Mutating an antibody Fv against a DNA repair protein from Pseudomonadota

Target sequence: MNTMTVDDFHATIEFDPELDMFRGEILGLNGGADFYGKNPKELRTELKRSLQTFLDVCKEKGIEPRRHIA

Starting heavy and light chains, each numbered sequentially: VH: EVQLVESGGGLVQPGGSLRLSCAASGFTVSDYFMHWVRQAPGKGLEWVASIRLDRGYIYYADSVKGRFTISADTSKNTAYLQMNSLRAEDTAVYYCARALHRRFGYGMAYWGQGTLVTVSS VL: DIQMTQSPSSLSASVGDRVTITCRASQSIFIRLAWYQQKPGKAPKLLIYSASKLASGVPSRFSGSRSGTDFTLTISSLQPEDFATYYCQQDDNPLSITFGQGTKVEIK

Structure prediction before any mutation:
Amino acid sequence: MNTMTVDDFHATIEFDPELDMFRGEILGLNGGADFYGKNPKELRTELKRSLQTFLDVCKEKGIEPRRHIA
Amino acid sequence: EVQLVESGGGLVQPGGSLRLSCAASGFTVSDYFMHWVRQAPGKGLEWVASIRLDRGYIYYADSVKGRFTISADTSKNTAYLQMNSLRAEDTAVYYCARALHRRFGYGMAYWGQGTLVTVSS
Amino acid sequence: DIQMTQSPSSLSASVGDRVTITCRASQSIFIRLAWYQQKPGKAPKLLIYSASKLASGVPSRFSGSRSGTDFTLTISSLQPEDFATYYCQQDDNPLSITFGQGTKVEIK
């Protein structure tokens, strides 16, 4: 299983043949955030950027960023 | 073949309400992000609202939040936009659009013909 | 919200010209940019998604590219059917979707 973690957010990594890149999908969000990269370094950089953008928009709009069932 | 047909536009007074429908065919409406995008006469495109019914995700532009409600009904394969407390600046052609891909971030590939909403005294 | 600044607002061109339209994002959106064509009285048509991928059925004279937060739509040899208004659109996440203000391409 190909995964990455930043700041307690987990992402799955899979190859995207449409874009010829690896795609990450951040799990557990109240919405969606994904990221792309050609290698692990680029993937981590883009994960951080995408997550931060998602969190910033959530704060701006008053949305709870985590999808929580409890 | 994917098709989207909007209906329900018309002339309405400020403060009034109107409900738009987007009848979908060729796909299941709950499987994709569905969007409402509007265009005031002679102006550019403005995103209004989005729904991903199977995930329970609903989002609004700040300009319509609290006044408009997006919804969808899988049994009728139709998305809706309930517009309340309408203002003159809501006057526009309203388009329904479907995302290209089940994943987010691939643009809006399928569009209806648009339905005109005019808010005028 | 991420602002998309599109330039020019309009341009005049002749059939056969190379046309370039730019769109700048106010922050990084990676490749999350789409280009649309709209003719008067018609719905927008998706041309390019993911910054550079050509949508199905779109002629190969259309191309998209990215340099950082600057995005370019290029029409290599303008055809009569290409006179339209063009919009960029970012969708870095589903919470905020924004369009550029549009570029009208007119007959010279």

Nothing was tested at the bench, so all structures and effects on binding below are model predictions.

Trial 1. After heavy R103G, the predicted affinity for the target was about the same. In CDR-H3, heavy R103 had formed a salt bridge with target D16 while lying against the like-charged target R23. Glycine only grazed target R23 and D34. The attraction and repulsion may have roughly cancelled, leaving little to lose with the side chain. The starting design remained the template, the best design so far and the basis for the next trial.

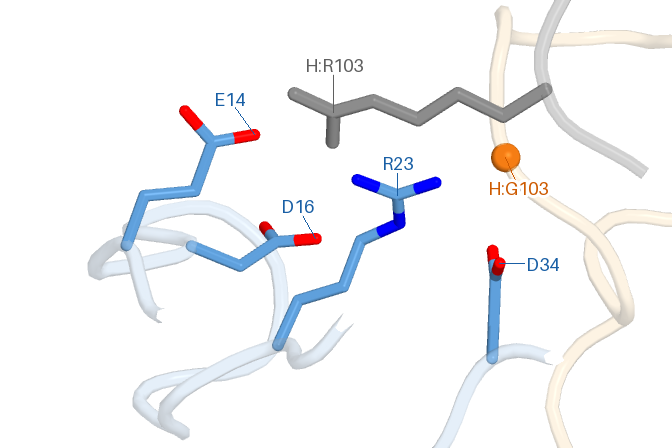
Heavy R103G beside target E14, D16, R23 and D34, with the old side chain in gray, the new one in orange and target residues in blue. Dashes in these pictures mark polar contacts in a single prediction; the text goes by what most predictions agree on, which may be fewer bonds.

Trial 2. With light R32K in place, the template was predicted to be far outperformed as a binder. The CDR-L1 arginine had packed against target D34 and Y36, forming a salt bridge with D34 and a hydrogen bond to its backbone. Lysine kept the backbone bond and the Y36 contact and added a hydrogen bond to target S50, although it lost the salt bridge and sat near target R49. Elsewhere, heavy Y59 and F104 gained hydrogen bonds to target G31 and R23. The smaller charged tip may have fitted better between the target's strand and helix, but the contacts did not fully explain so large a gain. This variant became the template.

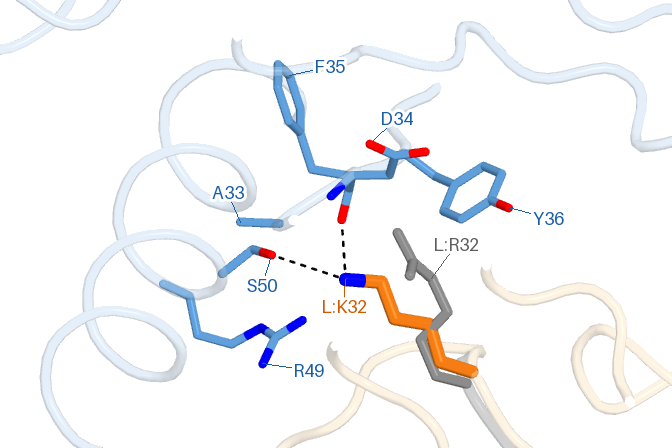
Light R32K with target D34, Y36, R49 and S50.

Trial 3. Light P94D+L95E was a predicted loss for binding. In CDR-L3, light P94 had rested on the target loop at G31 and G32, and light L95 had covered target F54, V57, C58 and I63. Aspartate scarcely reached G32, and glutamate retained only F54. Placing carboxylates against this largely nonpolar surface probably cost both packing and hydration, though the two mutations could not be judged separately. Neither was kept.

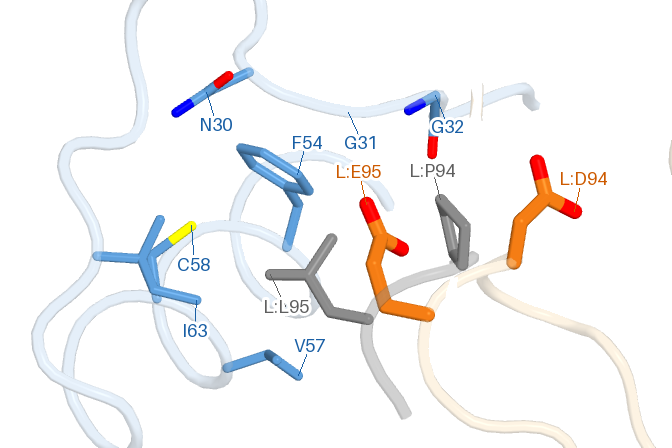
Light P94D+L95E with target G31, G32, F54, V57, C58 and I63.

Trial 4. All told, the heavy F104D + light S28Y variant was modelled to bind the target much more weakly. Heavy F104 had hydrogen-bonded through its backbone to target R23, whereas aspartate lost that bond and lay close to the like-charged target E25. In CDR-L1, light Y28 leaned on target R49 but lacked the backbone hydrogen bond that serine had made to it. Charge repulsion and the lost bonds were both plausible causes, and the template was unchanged.

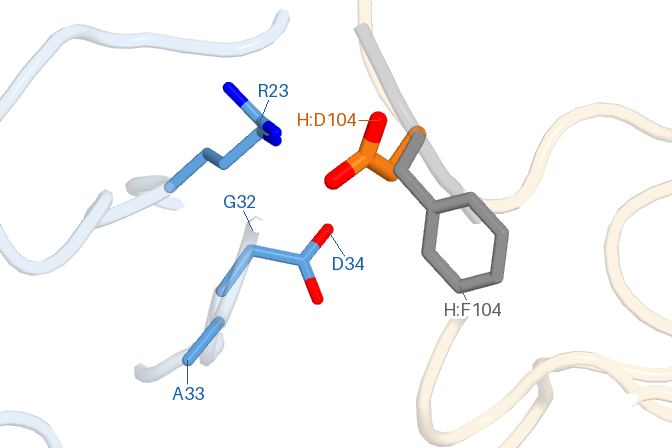
Heavy F104D with target R23, G32, A33 and D34.

Trial 5. Relative to the template, light I31F+Y49I probably bound worse, according to the prediction. Light F31 extended the isoleucine's contact with target Y36 to target L19 and M21. At framework position 49, however, the tyrosine had packed against and hydrogen-bonded to target E18, and isoleucine made no lasting contact. Heavy F104 and Y106 also lost their hold on target R23, with F104 moving onto target G32, A33 and D34. The added packing apparently did not make up for these losses, and both mutations were dropped.

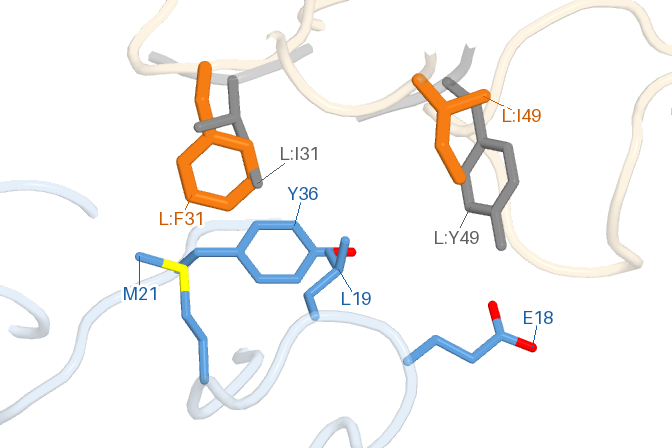
Light I31F+Y49I with target E18, L19, M21 and Y36.

Trial 6. There was reason to expect that heavy Y57W + light Y49F made binding stronger. In CDR-H2, tryptophan kept the tyrosine's packing on target N30 and G31 but gave up its contact with target R67 and its hydrogen bond to the G31 backbone. Light F49 still lay against target E18, without the hydrogen bond. The shorter set of contacts did not account for the gain, although a broad indole could plausibly lie well on the backbone that glycine leaves exposed. Both mutations entered the template.

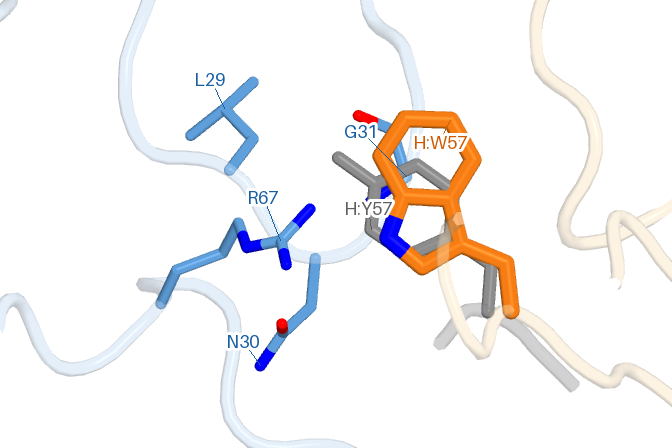
Heavy Y57W with target L29, N30, G31 and R67.

Trial 7. After heavy Y59K+F104Y + light Q27D, the computed affinity was far lower. Heavy Y59 had hydrogen-bonded to the backbone of target N30 and G31 and touched target I63, and light Q27 had hydrogen-bonded to target T53. Neither replacement held a steady contact. Heavy Y104 traded the backbone bond to target R23 for packing across target E25, G32, A33 and D34 and a hydrogen bond to the A33 backbone. The losses at heavy 59 and light 27 seemed the likelier cause, and the variant was set aside.

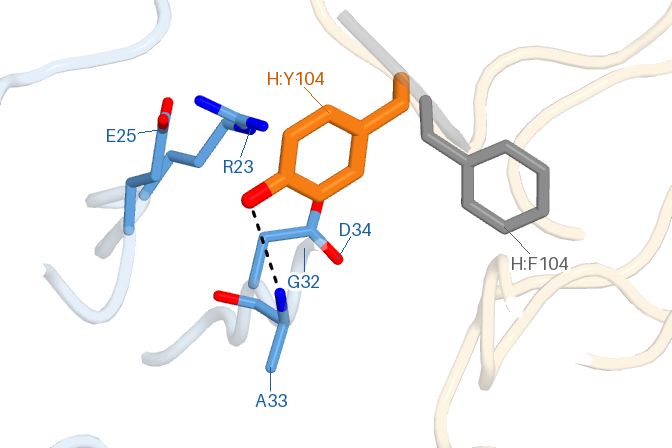
Heavy F104Y with target R23, E25, G32, A33 and D34.

Trial 8. If heavy F104Y+Y106R + light N93V went ahead, the model indicated, the template would be outperformed. Heavy Y104 settled as in trial 7 and also hydrogen-bonded to target E25. Heavy Y106 had hydrogen-bonded to target D16 and R23; arginine instead formed salt bridges with target D16 and E18 and a hydrogen bond to target Y36. It stayed against target L19, though close to the positive R23. Light V93 packed against target T53 and F54, which asparagine had only brushed. A cation among acids and a small hydrophobe on the helix both made chemical sense, but no mutation could be credited alone. All three were carried forward.

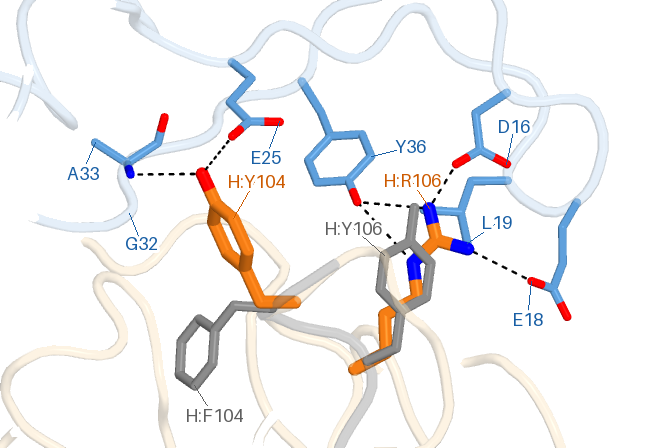
Heavy F104Y+Y106R with target D16, E18, L19, E25, G32, A33 and Y36.

Trial 9. Light D92L+P94A was computed to be a large loss for binding. Light D92 had formed a salt bridge with target R49, and leucine offered only packing against target T53. Alanine hardly reached target G32, where the proline had rested, and the hydrogen bond from light Q27 to target T53 also disappeared. Removing the partner of R49 and loosening CDR-L3 could each have contributed. The template stayed as it was.

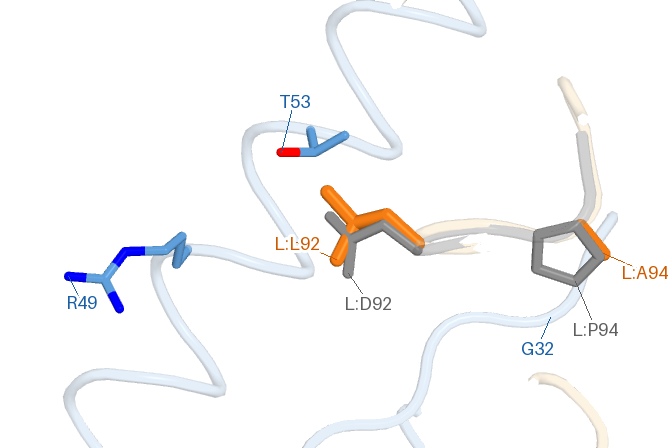
Light D92L+P94A with target G32, R49 and T53.

Trial 10. All told, the light K32R+D92E variant was predicted to bind much more weakly. In this template, light K32 had a salt bridge with target D34, a hydrogen bond to its backbone and packing against target D34 and Y36. Arginine kept only the salt bridge. Light E92 preserved the pairing with target R49 and added contact with target T53. Since lysine alone had been favored in trial 2, its reversal was the main suspect, although the longer acid may have shared the blame. Neither mutation was retained.

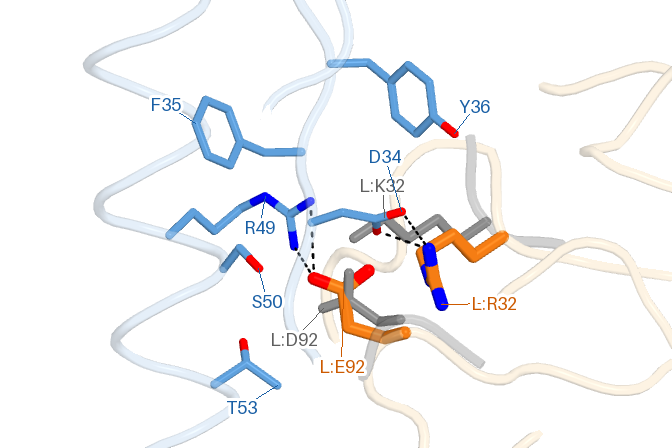
Light K32R+D92E with target D34, Y36, R49, S50 and T53.

Trial 11. Relative to the template, heavy W57Y was expected to bind worse. Tryptophan had covered target G31 and G32. Tyrosine hydrogen-bonded to the G31 backbone and to target R67 but left G32, while heavy Y59 lost its bond to the G32 backbone and heavy Y104 lost target E25. This single reversal suggested that covering the glycine loop was worth more than the hydroxyl's bonds, and that tryptophan had contributed in trial 6. Heavy W57 was kept.

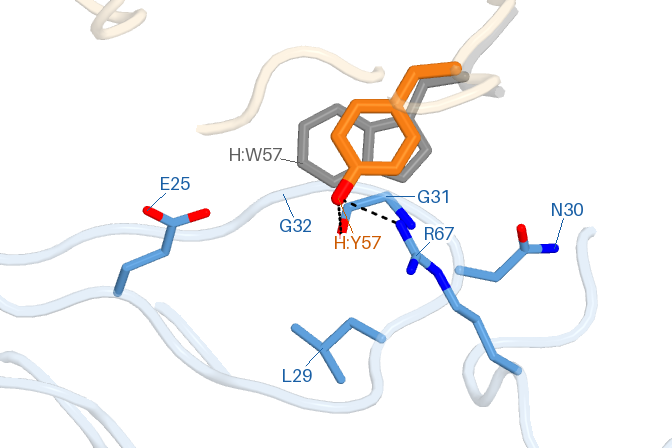
Heavy W57Y with target E25, N30, G31, G32 and R67.

Trial 12. There was reason to expect that heavy R103S made binding neither stronger nor weaker. The arginine now had salt bridges with target E14 and D16, yet still lay against target R23. Serine made only a glancing contact with R23. As in trial 1, exposed salt bridges beside a like charge appeared to bring little net benefit. The template was unchanged.

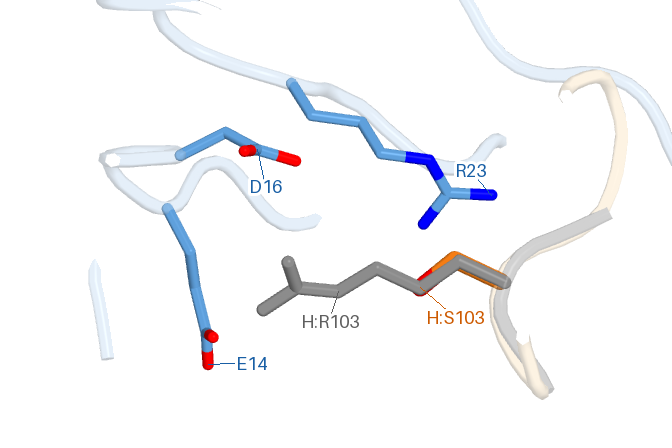
Heavy R103S with target E14, D16 and R23.

Trial 13. After heavy W57M+R103N + light V93Y, the modelled affinity was far lower. Heavy M57 touched target G31 but no longer G32, and heavy N103 lost the salt bridges while still meeting target R23. Light Y93 kept target T53 but exchanged target F54 for V57. Heavy Y60 and K65 also lost their hydrogen bonds to target K61. Because heavy 103 had tolerated glycine and serine, the loss of the indole or the added bulk at light 93 seemed more likely to be responsible. None was carried forward.

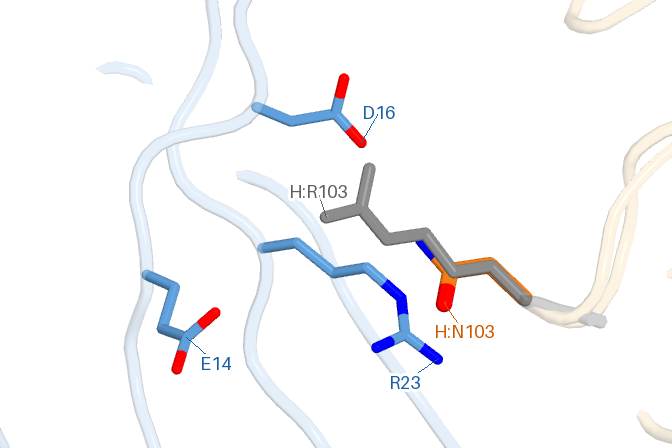
Heavy R103N with target E14, D16 and R23.

Trial 14. With light K53R in place, the template was predicted to be roughly matched as a binder. Both side chains at this CDR-L2 position packed against target L19, and arginine added a hydrogen bond to its backbone. That bond may have done little more than replace one to water. Lysine stayed in the template.

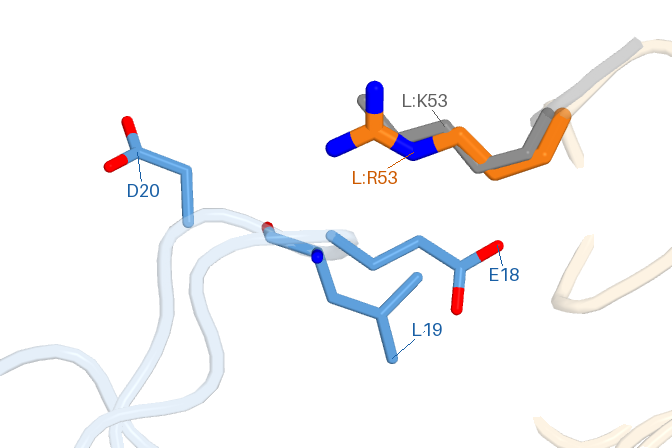
Light K53R with target E18, L19 and D20.

Trial 15. Heavy Y104K + light K53E+V93G was a large predicted loss for binding. Heavy K104 left the tyrosine's site on target E25, G32, A33 and D34 and formed salt bridges with target D16 and E18, while heavy R103 lost its own to D16. Light E53 still packed against target L19, but light G93 lost target T53 and F54. The new charge pairs probably could not repay the lost packing, though the individual costs were unresolved. The variant was rejected.

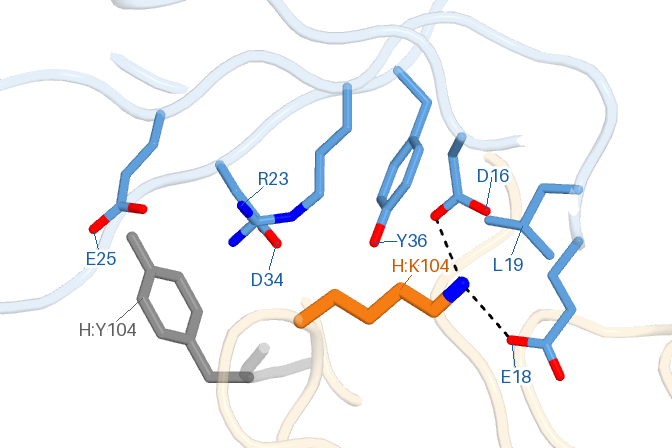
Heavy Y104K with target D16, E18, R23, E25 and D34.

The best design overall came from trial 8 and carried heavy Y57W+F104Y+Y106R and light R32K+Y49F+N93V. It was predicted to bind far better than the starting design, and its interface was modelled with confidence.

Final sequences: VH: EVQLVESGGGLVQPGGSLRLSCAASGFTVSDYFMHWVRQAPGKGLEWVASIRLDRGWIYYADSVKGRFTISADTSKNTAYLQMNSLRAEDTAVYYCARALHRRYGRGMAYWGQGTLVTVSS VL: DIQMTQSPSSLSASVGDRVTITCRASQSIFIKLAWYQQKPGKAPKLLIFSASKLASGVPSRFSGSRSGTDFTLTISSLQPEDFATYYCQQDDVPLSITFGQGTKVEIK

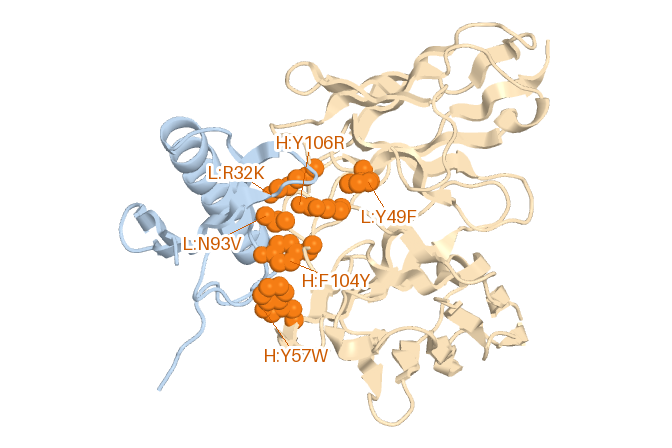
The whole final complex, with the target in pale blue, the binder in pale orange and the side chains that differ from the start as orange spheres.

For this target, the predictions favored aromatic cover on the G31–A33 loop, from tryptophan at heavy 57 and tyrosines at heavy 59 and 104. Along the target helix at T53, F54, V57 and C58, they favored the nonpolar light V93 and L95, with light P94 between them resting on target G32. The preferred charged residues were lysine at light 32 against target D34 and Y36, aspartate at light 92 opposite target R49, and arginine at heavy 106 beside target D16 and E18. The best design also had a ring at light 49 against target E18 and glutamine at light 27 bonded to target T53. The evidence was cleanest for light K32 and heavy W57, which were tested singly; the rest came from combinations. Heavy 103 tolerated small residues, and light 53 accepted lysine or arginine.

The predictions argued against arginine at light 32 and smaller side chains at heavy 57. Less directly, they disfavored acids at light 94 and 95, either charge at heavy 104, and glycine or tyrosine at light 93. Extra salt bridges or hydrogen bonds did not by themselves improve predicted binding, particularly when they came at the expense of close packing.